Shaping a helical minibinder against a TnsA endonuclease N-terminal domain

The target, a TnsA endonuclease N-terminal domain-containing protein from Methylobacteriaceae, had this sequence: MPRRGHQVGRRKPTRTVVPFAGRDGYRMEVPVYRVGGQVVDCESLLEGDFVTIVDAYDRDLVEILEQPLALRIWFAGRFRKWTPDFMLRLGARKPELVEVKTLEALYPEDEAEAAKVEGWWEAVGEAAMRQGFAFSLQTEDEIRIQPLLWNAKLLSRYADDLYPEGLVRRGREALLALPLETSVADLQGLTGGDVDAFALALRLDWLGHVEIDRTAKFCRSSLMRVL

The starting binder was an 87-residue miniprotein: MSEKKERRRLVKKLLRSVRRAFTFLVLTSRLSSSSLFSIMLSFQRSLFSKNGATKEEKKEVMKIFRLHYYGNQNSDVVDRLYDAITS

The predicted pose of the binder on its target:
Amino acid sequence: MPRRGHQVGRRKPTRTVVPFAGRDGYRMEVPVYRVGGQVVDCESLLEGDFVTIVDAYDRDLVEILEQPLALRIWFAGRFRKWTPDFMLRLGARKPELVEVKTLEALYPEDEAEAAKVEGWWEAVGEAAMRQGFAFSLQTEDEIRIQPLLWNAKLLSRYADDLYPEGLVRRGREALLALPLETSVADLQGLTGGDVDAFALALRLDWLGHVEIDRTAKFCRSSLMRVL
Amino acid sequence: MSEKKERRRLVKKLLRSVRRAFTFLVLTSRLSSSSLFSIMLSFQRSLFSKNGATKEEKKEVMKIFRLHYYGNQNSDVVDRLYDAITS
Repeated sequence: MPRRGHQVGRRKPTRTVVPFAGRDGYRMEVPVYRVGGQVVDCESLLEGDFVTIVDAYDRDLVEILEQPLALRIWFAGRFRKWTPDFMLRLGARKPELVEVKTLEALYPEDEAEAAKVEGWWEAVGEAAMRQGFAFSLQTEDEIRIQPLLWNAKLLSRYADDLYPEGLVRRGREALLALPLETSVADLQGLTGGDVDAFALALRLDWLGHVEIDRTAKFCRSSLMRVL
Repeated sequence: MSEKKERRRLVKKLLRSVRRAFTFLVLTSRLSSSSLFSIMLSFQRSLFSKNGATKEEKKEVMKIFRLHYYGNQNSDVVDRLYDAITS
């Protein structure tokens, strides 16, 4: 049985940076709890942040693969090989190939280089579509939007199945007595002083029983919707 | 800074604003595709007008924005935005 309340969030980092002996760089290992705690290898902090966003917010995630395949891309008069950073599958939707790029790499200052980079990603997107994939480019501008990233990291602390099931049941019973538009404070009022209702709300959000207002940094006074 | 470099910096700034706004709305709201389109169109028109974007600059921004969303669940909204802005 998981221990009551006080082990939540203090024992479970949402991701781990692991240097490899004999290699020239870092990679991160990020657990993805929507797919059973599968560890996904990330080659940068930005990639790790992307995976954290996906795990927190894409409740219908059913598959994630790093570097899943290579595509042949017709570009500048020749076939070039491209390996996406990730493939995602959400529910029954067609799989999405994802490239994570820094803004610096995507938007070089030199005009000729910028045109080549744009043409390349256009060719990649078209090739992905022809092969039955969706495609997205993800940059700091998509991944590091605050408070969304901060909130995603907080949700990740409540993603594993160690949160006490008895507290989840108490929370769900309390939700039946609450209006559909409610707050973490209202939940606290119904669950009593022995329960950290903020932690409970985060777990209930992860499980899909509430949606805490994502437009603001999560806190004990956060608004939320009963789902 | 040359005029050309200044205008390329503007295109980059506008594109970043559009991507951030779109991603924020998608992740924080329960908007229908129709509502998402309407809010983003209004936002983009105001953004382009306030910054004096030329027709060519709007087309460049929207072409690149569209590249970010090939065939995903929001691509219909993005295609509609492209058409509305560049027509």

The site combined acidic side chains with exposed nonpolar ones. The binder's first helix ran past target E111 and Y107, over D141 and E142, and on to I145, L148 and T215. Its third helix lay against the target helix bearing E118 and E122, and the following loop paired its backbone with target strand residue F135.

Nothing was measured in a laboratory, and both the structures and the rankings are computed predictions. Each variant was made from the running best and compared with it.

K5L+K12E+F24I ranked lower than the starting design. All three changes lay in the binder's first helix. K5 had only grazed target E109, but K12 had rested on Y107, and neither replacement held a steady contact. The shorter, branched I24 met target I145 in place of L148 and T215. Lost packing and a new negative charge near an acidic surface were both plausible costs, though their effects could not be separated.

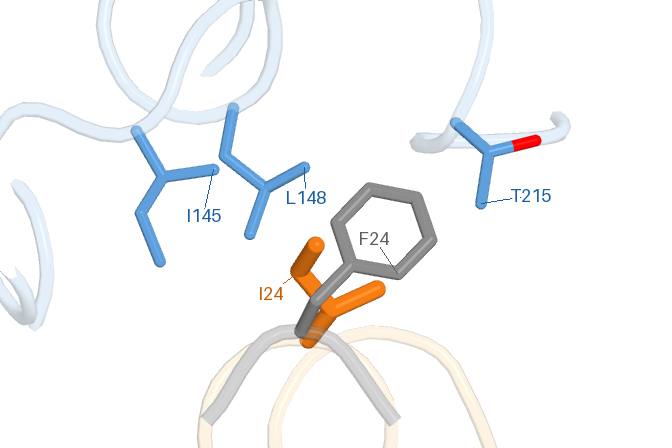
F24I is shown near target I145, L148 and T215, with the old side chain gray, the new one orange and the target's residues blue. Throughout, dashed lines are the polar contacts of just the one model drawn; the text counts only contacts that most of the models share.

L67V ranked higher and became the running best. This position in the binder's third helix packed against target E122 with either leucine or valine. The smaller side chain may have sat more easily against the target helix in this design, but the contacts did not reveal why it helped.

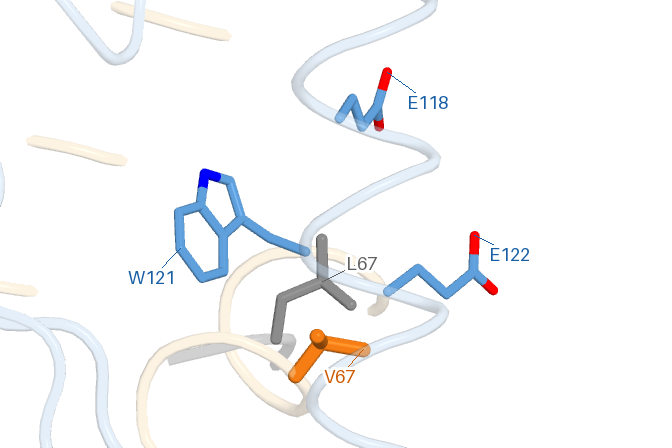
L67V is shown with target E118, W121 and E122.

V67H ranked lower, so valine stayed. Histidine still lay against target E122, and binder R16 picked up a contact with Y107. The rigid, polar ring formed no hydrogen bond or salt bridge that might have paid for its partial burial, which could account for the decline.

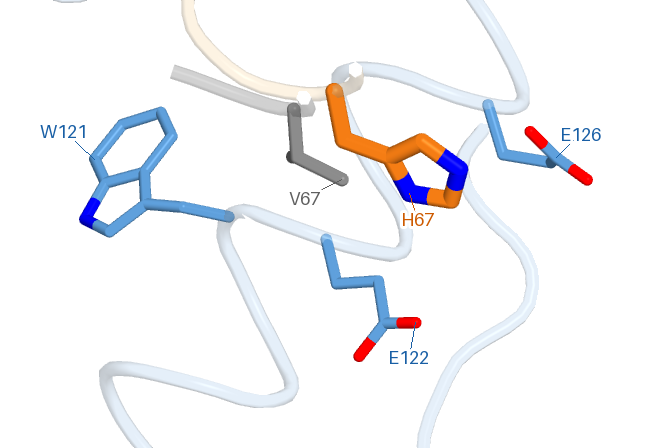
V67H is shown with target W121, E122 and E126.

L27M left the ranking about level and was not kept. Near the end of the binder's first helix, methionine covered target Y57 and L148 just as leucine had, although binder F24 lost touch with L148. The two side chains are similar in size and both nonpolar, and this patch appeared to accept either.

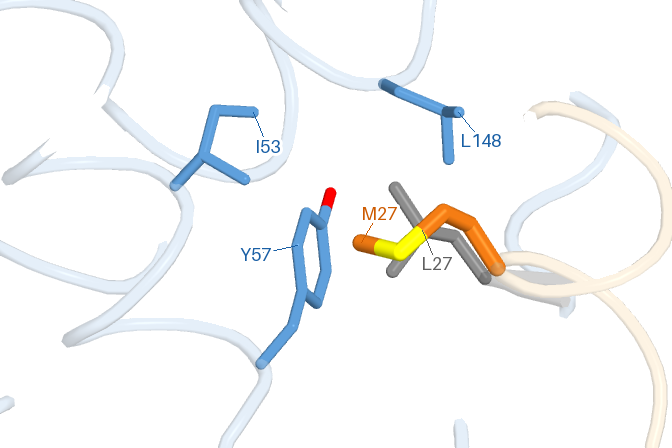
L27M is shown with target I53, Y57 and L148.

K5S+R20W+F24A ranked far lower, and the binder could no longer be placed on the target with confidence. K5 had been marginal, but R20 had formed a salt bridge with target D141, and F24 had covered L148 and T215. Tryptophan cannot supply that charge, and alanine is too short to replace a phenyl ring. Removing two neighboring supports from the first helix probably explained the result, although no new contacts could be trusted to confirm it.

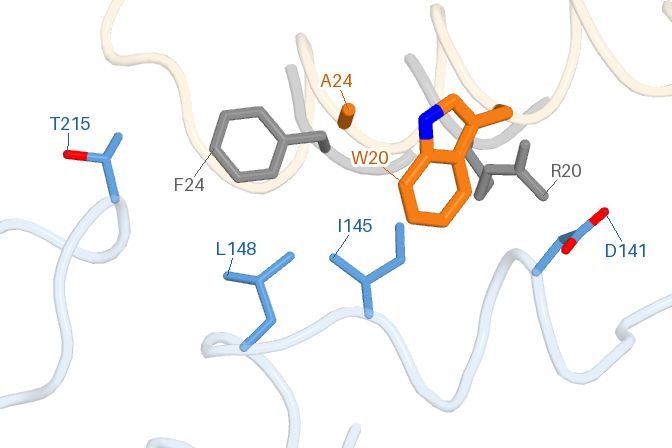
R20W and F24A are shown with target D141, I145, L148 and T215.

Y70K ranked higher and joined L67V in the running best. In the loop after the binder's third helix, tyrosine had packed on target M129 and made a backbone hydrogen bond with F135. Lysine preserved both, laid its carbon chain against G125 and F135, and formed a salt bridge with E126. Next door, binder Y69 gained hydrogen bonds to target E142 and the L137 backbone, while T28 lost its packing on L148 and R214. Lysine seemed well suited to a spot where nonpolar surface bordered an acid.

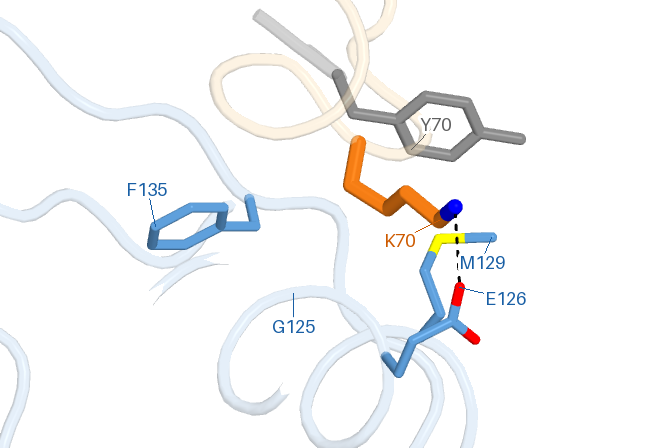
Y70K is shown with target G125, E126, M129 and F135.

E6K+E60Q+I64L ranked lower and was set aside. Binder position 6 had no steady partner before or after. In the third helix, Q60 gained a hydrogen bond to target E118, and L64 packed on E118 as isoleucine had. Elsewhere, binder R19 exchanged its hydrogen bond to the target L137 backbone for bonds to Y107 and T139, while H68 and Y69 lost packing on target L106 and S136. The local contacts looked harmless and did not explain the drop.

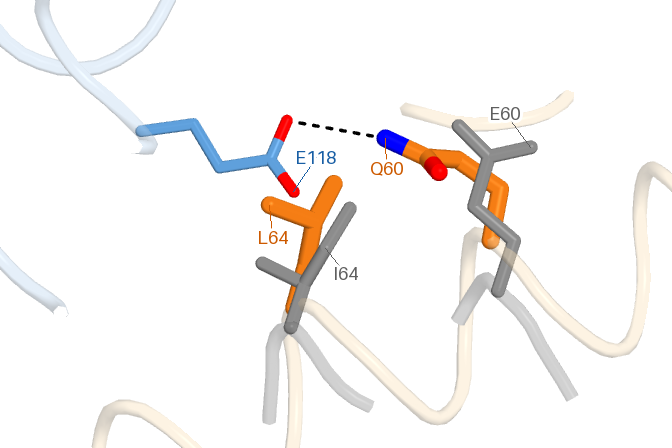
I64L and E60Q are shown with target E118.

R8L+Y69V+N72W ranked far lower and yielded no reliable model of the complex. In the running best, binder R8 had lain against target E111, Y69 had hydrogen-bonded to E142 and the L137 backbone, and N72 had hydrogen-bonded to E96. All three changes put largely nonpolar side chains opposite acids, and two altered the loop that paired with the target strand. Either feature could have unsettled the fit.

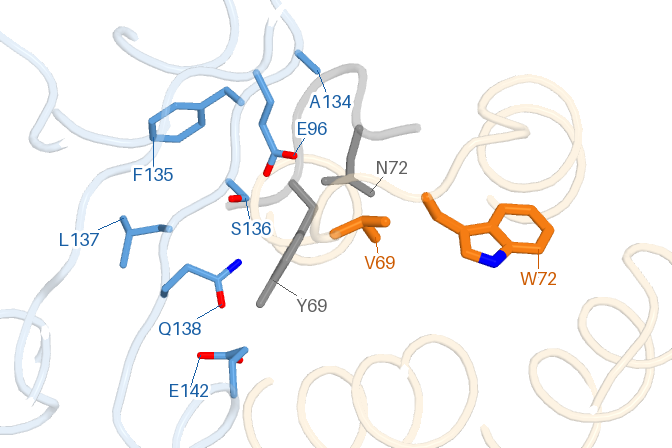
Y69V and N72W are shown with target E96, E142 and the stretch from A134 to Q138.

R19L+I64L+V67L ranked higher and became the running best, retaining K70 and restoring the original leucine at 67. In the middle of the binder's first helix, R19 had formed a salt bridge with target E142 and a hydrogen bond to the L137 backbone. Leucine gave up both but still packed on D141 and E142. L64 now reached target Y107 as well as E118, and L67 spanned E118 and E122. Binder K12 gained packing on target L103 and R16 a salt bridge with E140, whereas Y69 lost its contacts with S136 and L137.

The three leucines may have made a closer-fitting nonpolar face, but none could be credited alone. I64L had already appeared in a lower-ranking variant, and valine had previously outranked leucine at 67, so the value of these residues probably depended on their neighbors.

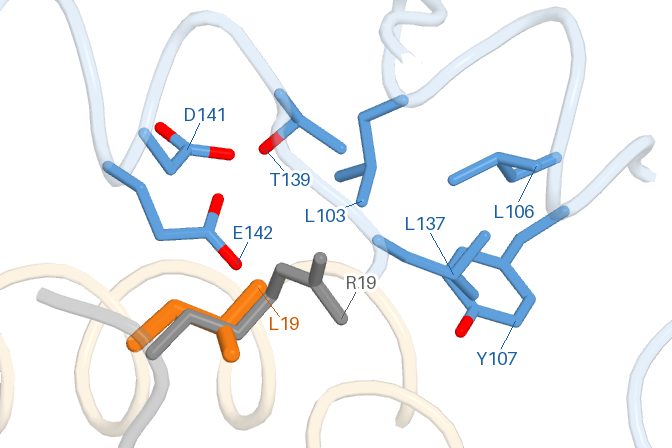
R19L is shown with target L103, L106, Y107, L137, T139, D141 and E142.

Q73K ranked about the same and was not carried forward. At the start of the binder's fourth helix, glutamine had hydrogen-bonded to target R93. Lysine instead lay along R93 and formed a salt bridge with D58. One polar interaction had replaced another, and the new ion pair brought no evident advantage.

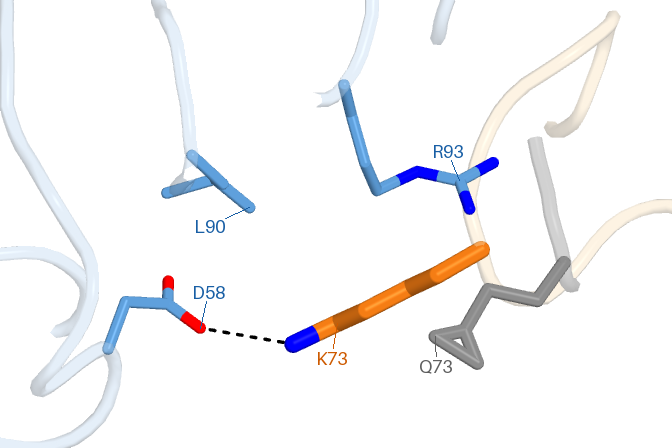
Q73K is shown with target D58, L90 and R93.

T23M+L27W+G71M ranked lower. In the binder's first helix, M23 kept threonine's contact with target E142 but lost I145, while W27 spread beyond Y57 and L148 to I53 and D58. In the loop, M71 packed on target M129 and A134, which glycine had only brushed. However, binder K70 lost its packing on M129 and F135, and N72 lost its hydrogen bond to E96. The added bulk seemed to displace useful contacts as it made new ones.

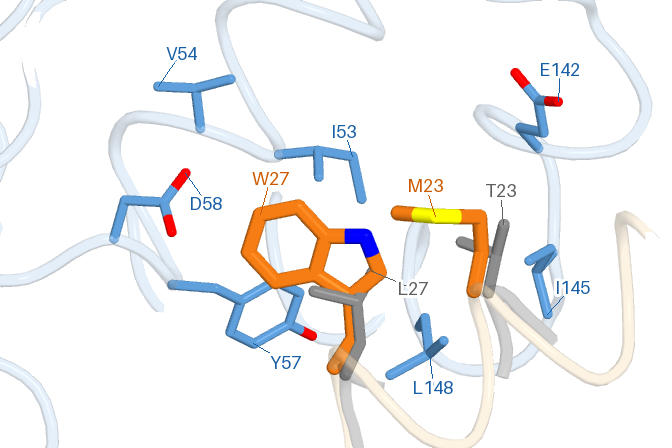
L27W and T23M are shown with target I53, V54, Y57, D58, E142, I145 and L148.

L19H+L64K+G71E ranked far lower. Each new binder residue found a polar partner: H19 hydrogen-bonded to target E142, K64 paired with E118, and E71 paired with K94. Yet position 19 no longer packed on D141, and the contacts of binder K12 with L103 and R16 with E140 disappeared. Polar groups must shed water to enter an interface, and the new bonds may not have repaid that cost. Replacing the flexible glycine could also have strained the loop.

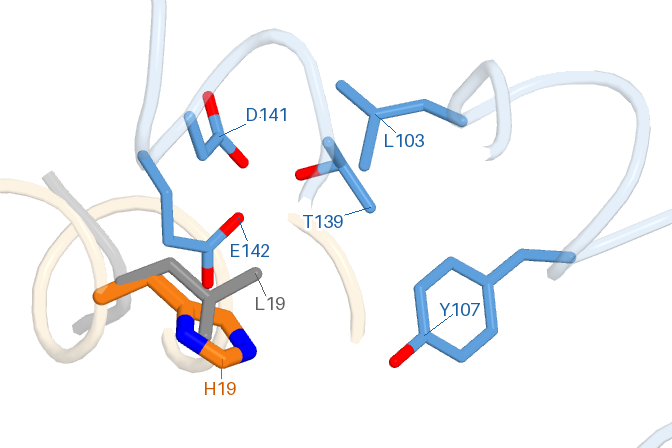
L19H is shown with target L103, Y107, T139, D141 and E142.

T28S+E60R+L67R made little difference to the ranking and was not adopted. Binder R60 turned a like-charge encounter with target E118 into a salt bridge. R67 kept leucine's packing, extended it to W121 and paired with E122. Meanwhile, at the end of the first helix, S28 kept target R214 but lost threonine's contacts with L148 and T215, and binder R16 lost its bridge to E140. Gains and losses may have cancelled. Position 67 could evidently hold a long, flexible cation, at least in this combination.

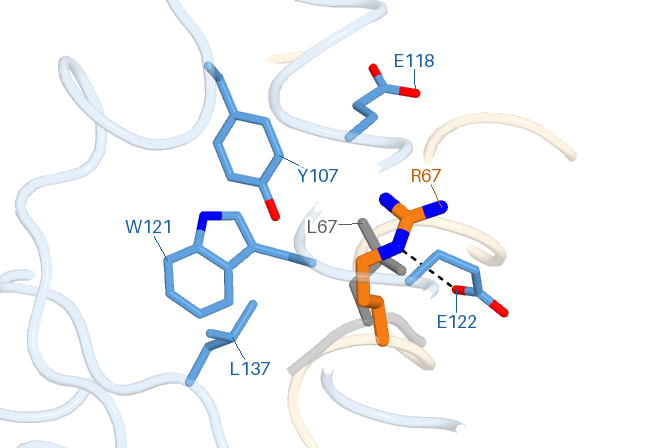
L67R is shown with target Y107, E118, W121, E122 and L137.

L19E+L67M+K70E ranked far lower, and the binder adopted a different pose. None of the three new residues held a steady target contact, and the backbone pairing of position 70 with target F135 was gone. In the old pose, E19 would have faced target D141 and E142, and E70 would have been near E126. Charge repulsion was therefore a likely cause, while the part played by methionine remained unknown.

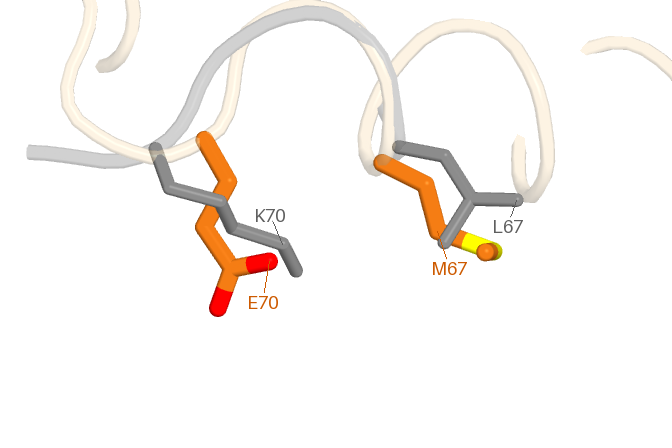
K70E and L67M are shown with the old binder laid onto the new pose, where no target residue is close enough to draw.

L19N+L64F+G71S ranked far lower, with a shift in the pose. Binder N19 hydrogen-bonded to target E142 but lost leucine's packing. F64, despite its size, only skimmed Y107 and left E118, and S71 remained a marginal contact. In the first helix, R8 and K12 formed new salt bridges with target E118, while L15 came away from Y107. The binder appeared to have traded its close fit for ion pairs, though no single change could be blamed.

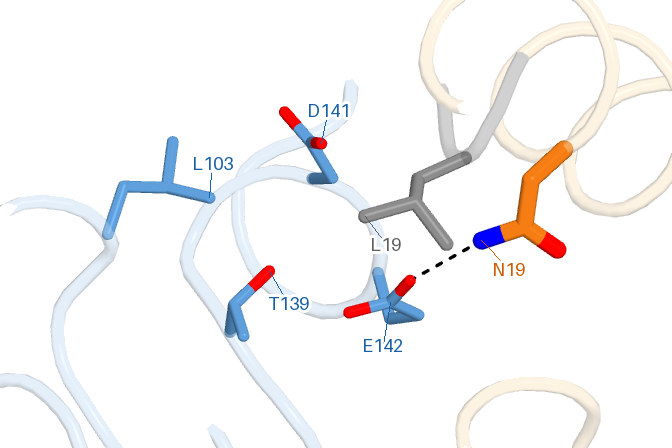
L19N is shown with target L103, T139, D141 and E142.

L19S ranked lower. Serine scarcely reached target D141 and E142, and binder K12, R16 and H68 lost contacts with L103, E140 and E142, respectively. A regained salt bridge between binder K70 and target E126 did not compensate. Made alone, this change isolated the preference for leucine over serine at 19. It suggested that the position needed nonpolar bulk, consistent with the variants that carried histidine, glutamate or asparagine there.

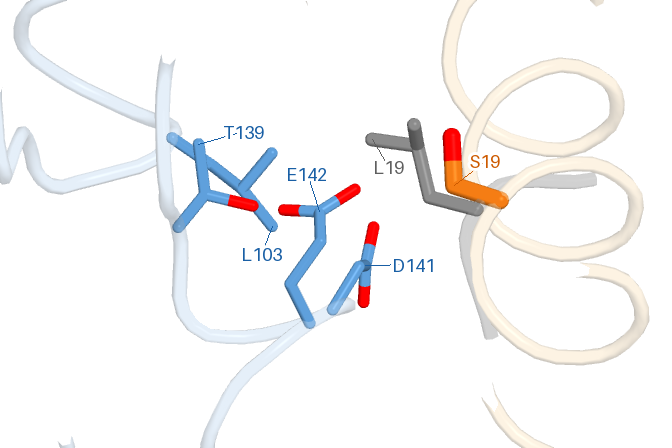
L19S is shown with target L103, T139, D141 and E142.

The best design overall came from R19L+I64L+V67L. It differed from the start by R19L+I64L+Y70K, ranked far higher, and had a confidently predicted interface.

Its sequence was: MSEKKERRRLVKKLLRSVLRAFTFLVLTSRLSSSSLFSIMLSFQRSLFSKNGATKEEKKEVMKLFRLHYKGNQNSDVVDRLYDAITS

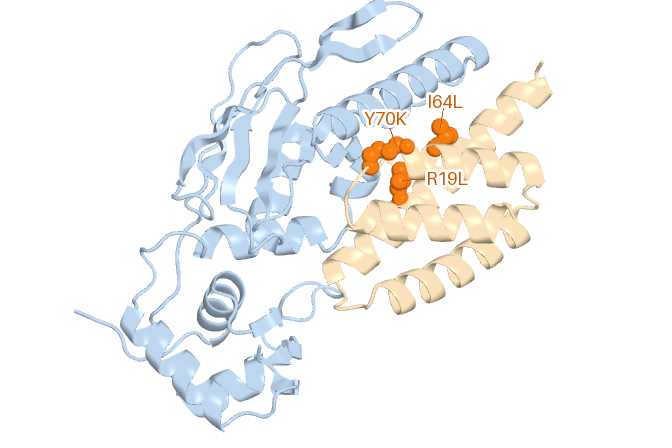
The final complex is shown with the target pale blue, the binder pale orange and the side chains that differ from the start as orange spheres.

For this target, the predictions favored a nonpolar binder face bordered by positive charge. Leucine suited binder position 19, against target D141 and E142, in company with L64 on Y107 and E118. Position 67, on E122, accepted leucine, valine or arginine depending on context. F24, T28 and a leucine or methionine at 27 covered the patch around target L148. Around these, binder K4, K12, R16, R20 and K63 met target acids, though most were never tested singly. In the loop region, H68 and K70 paired their backbones with target L137 and F135, and lysine was preferred to tyrosine at 70.

The predictions disfavored small or polar residues at binder position 19 and histidine at 67. Less certainly, because the changes came in groups, they argued against glutamate at 12, 19 or 70, against shrinking F24, and against replacing R20, Y69 or G71. Extra salt bridges and hydrogen bonds did not reliably raise the ranking, especially when existing packing was lost.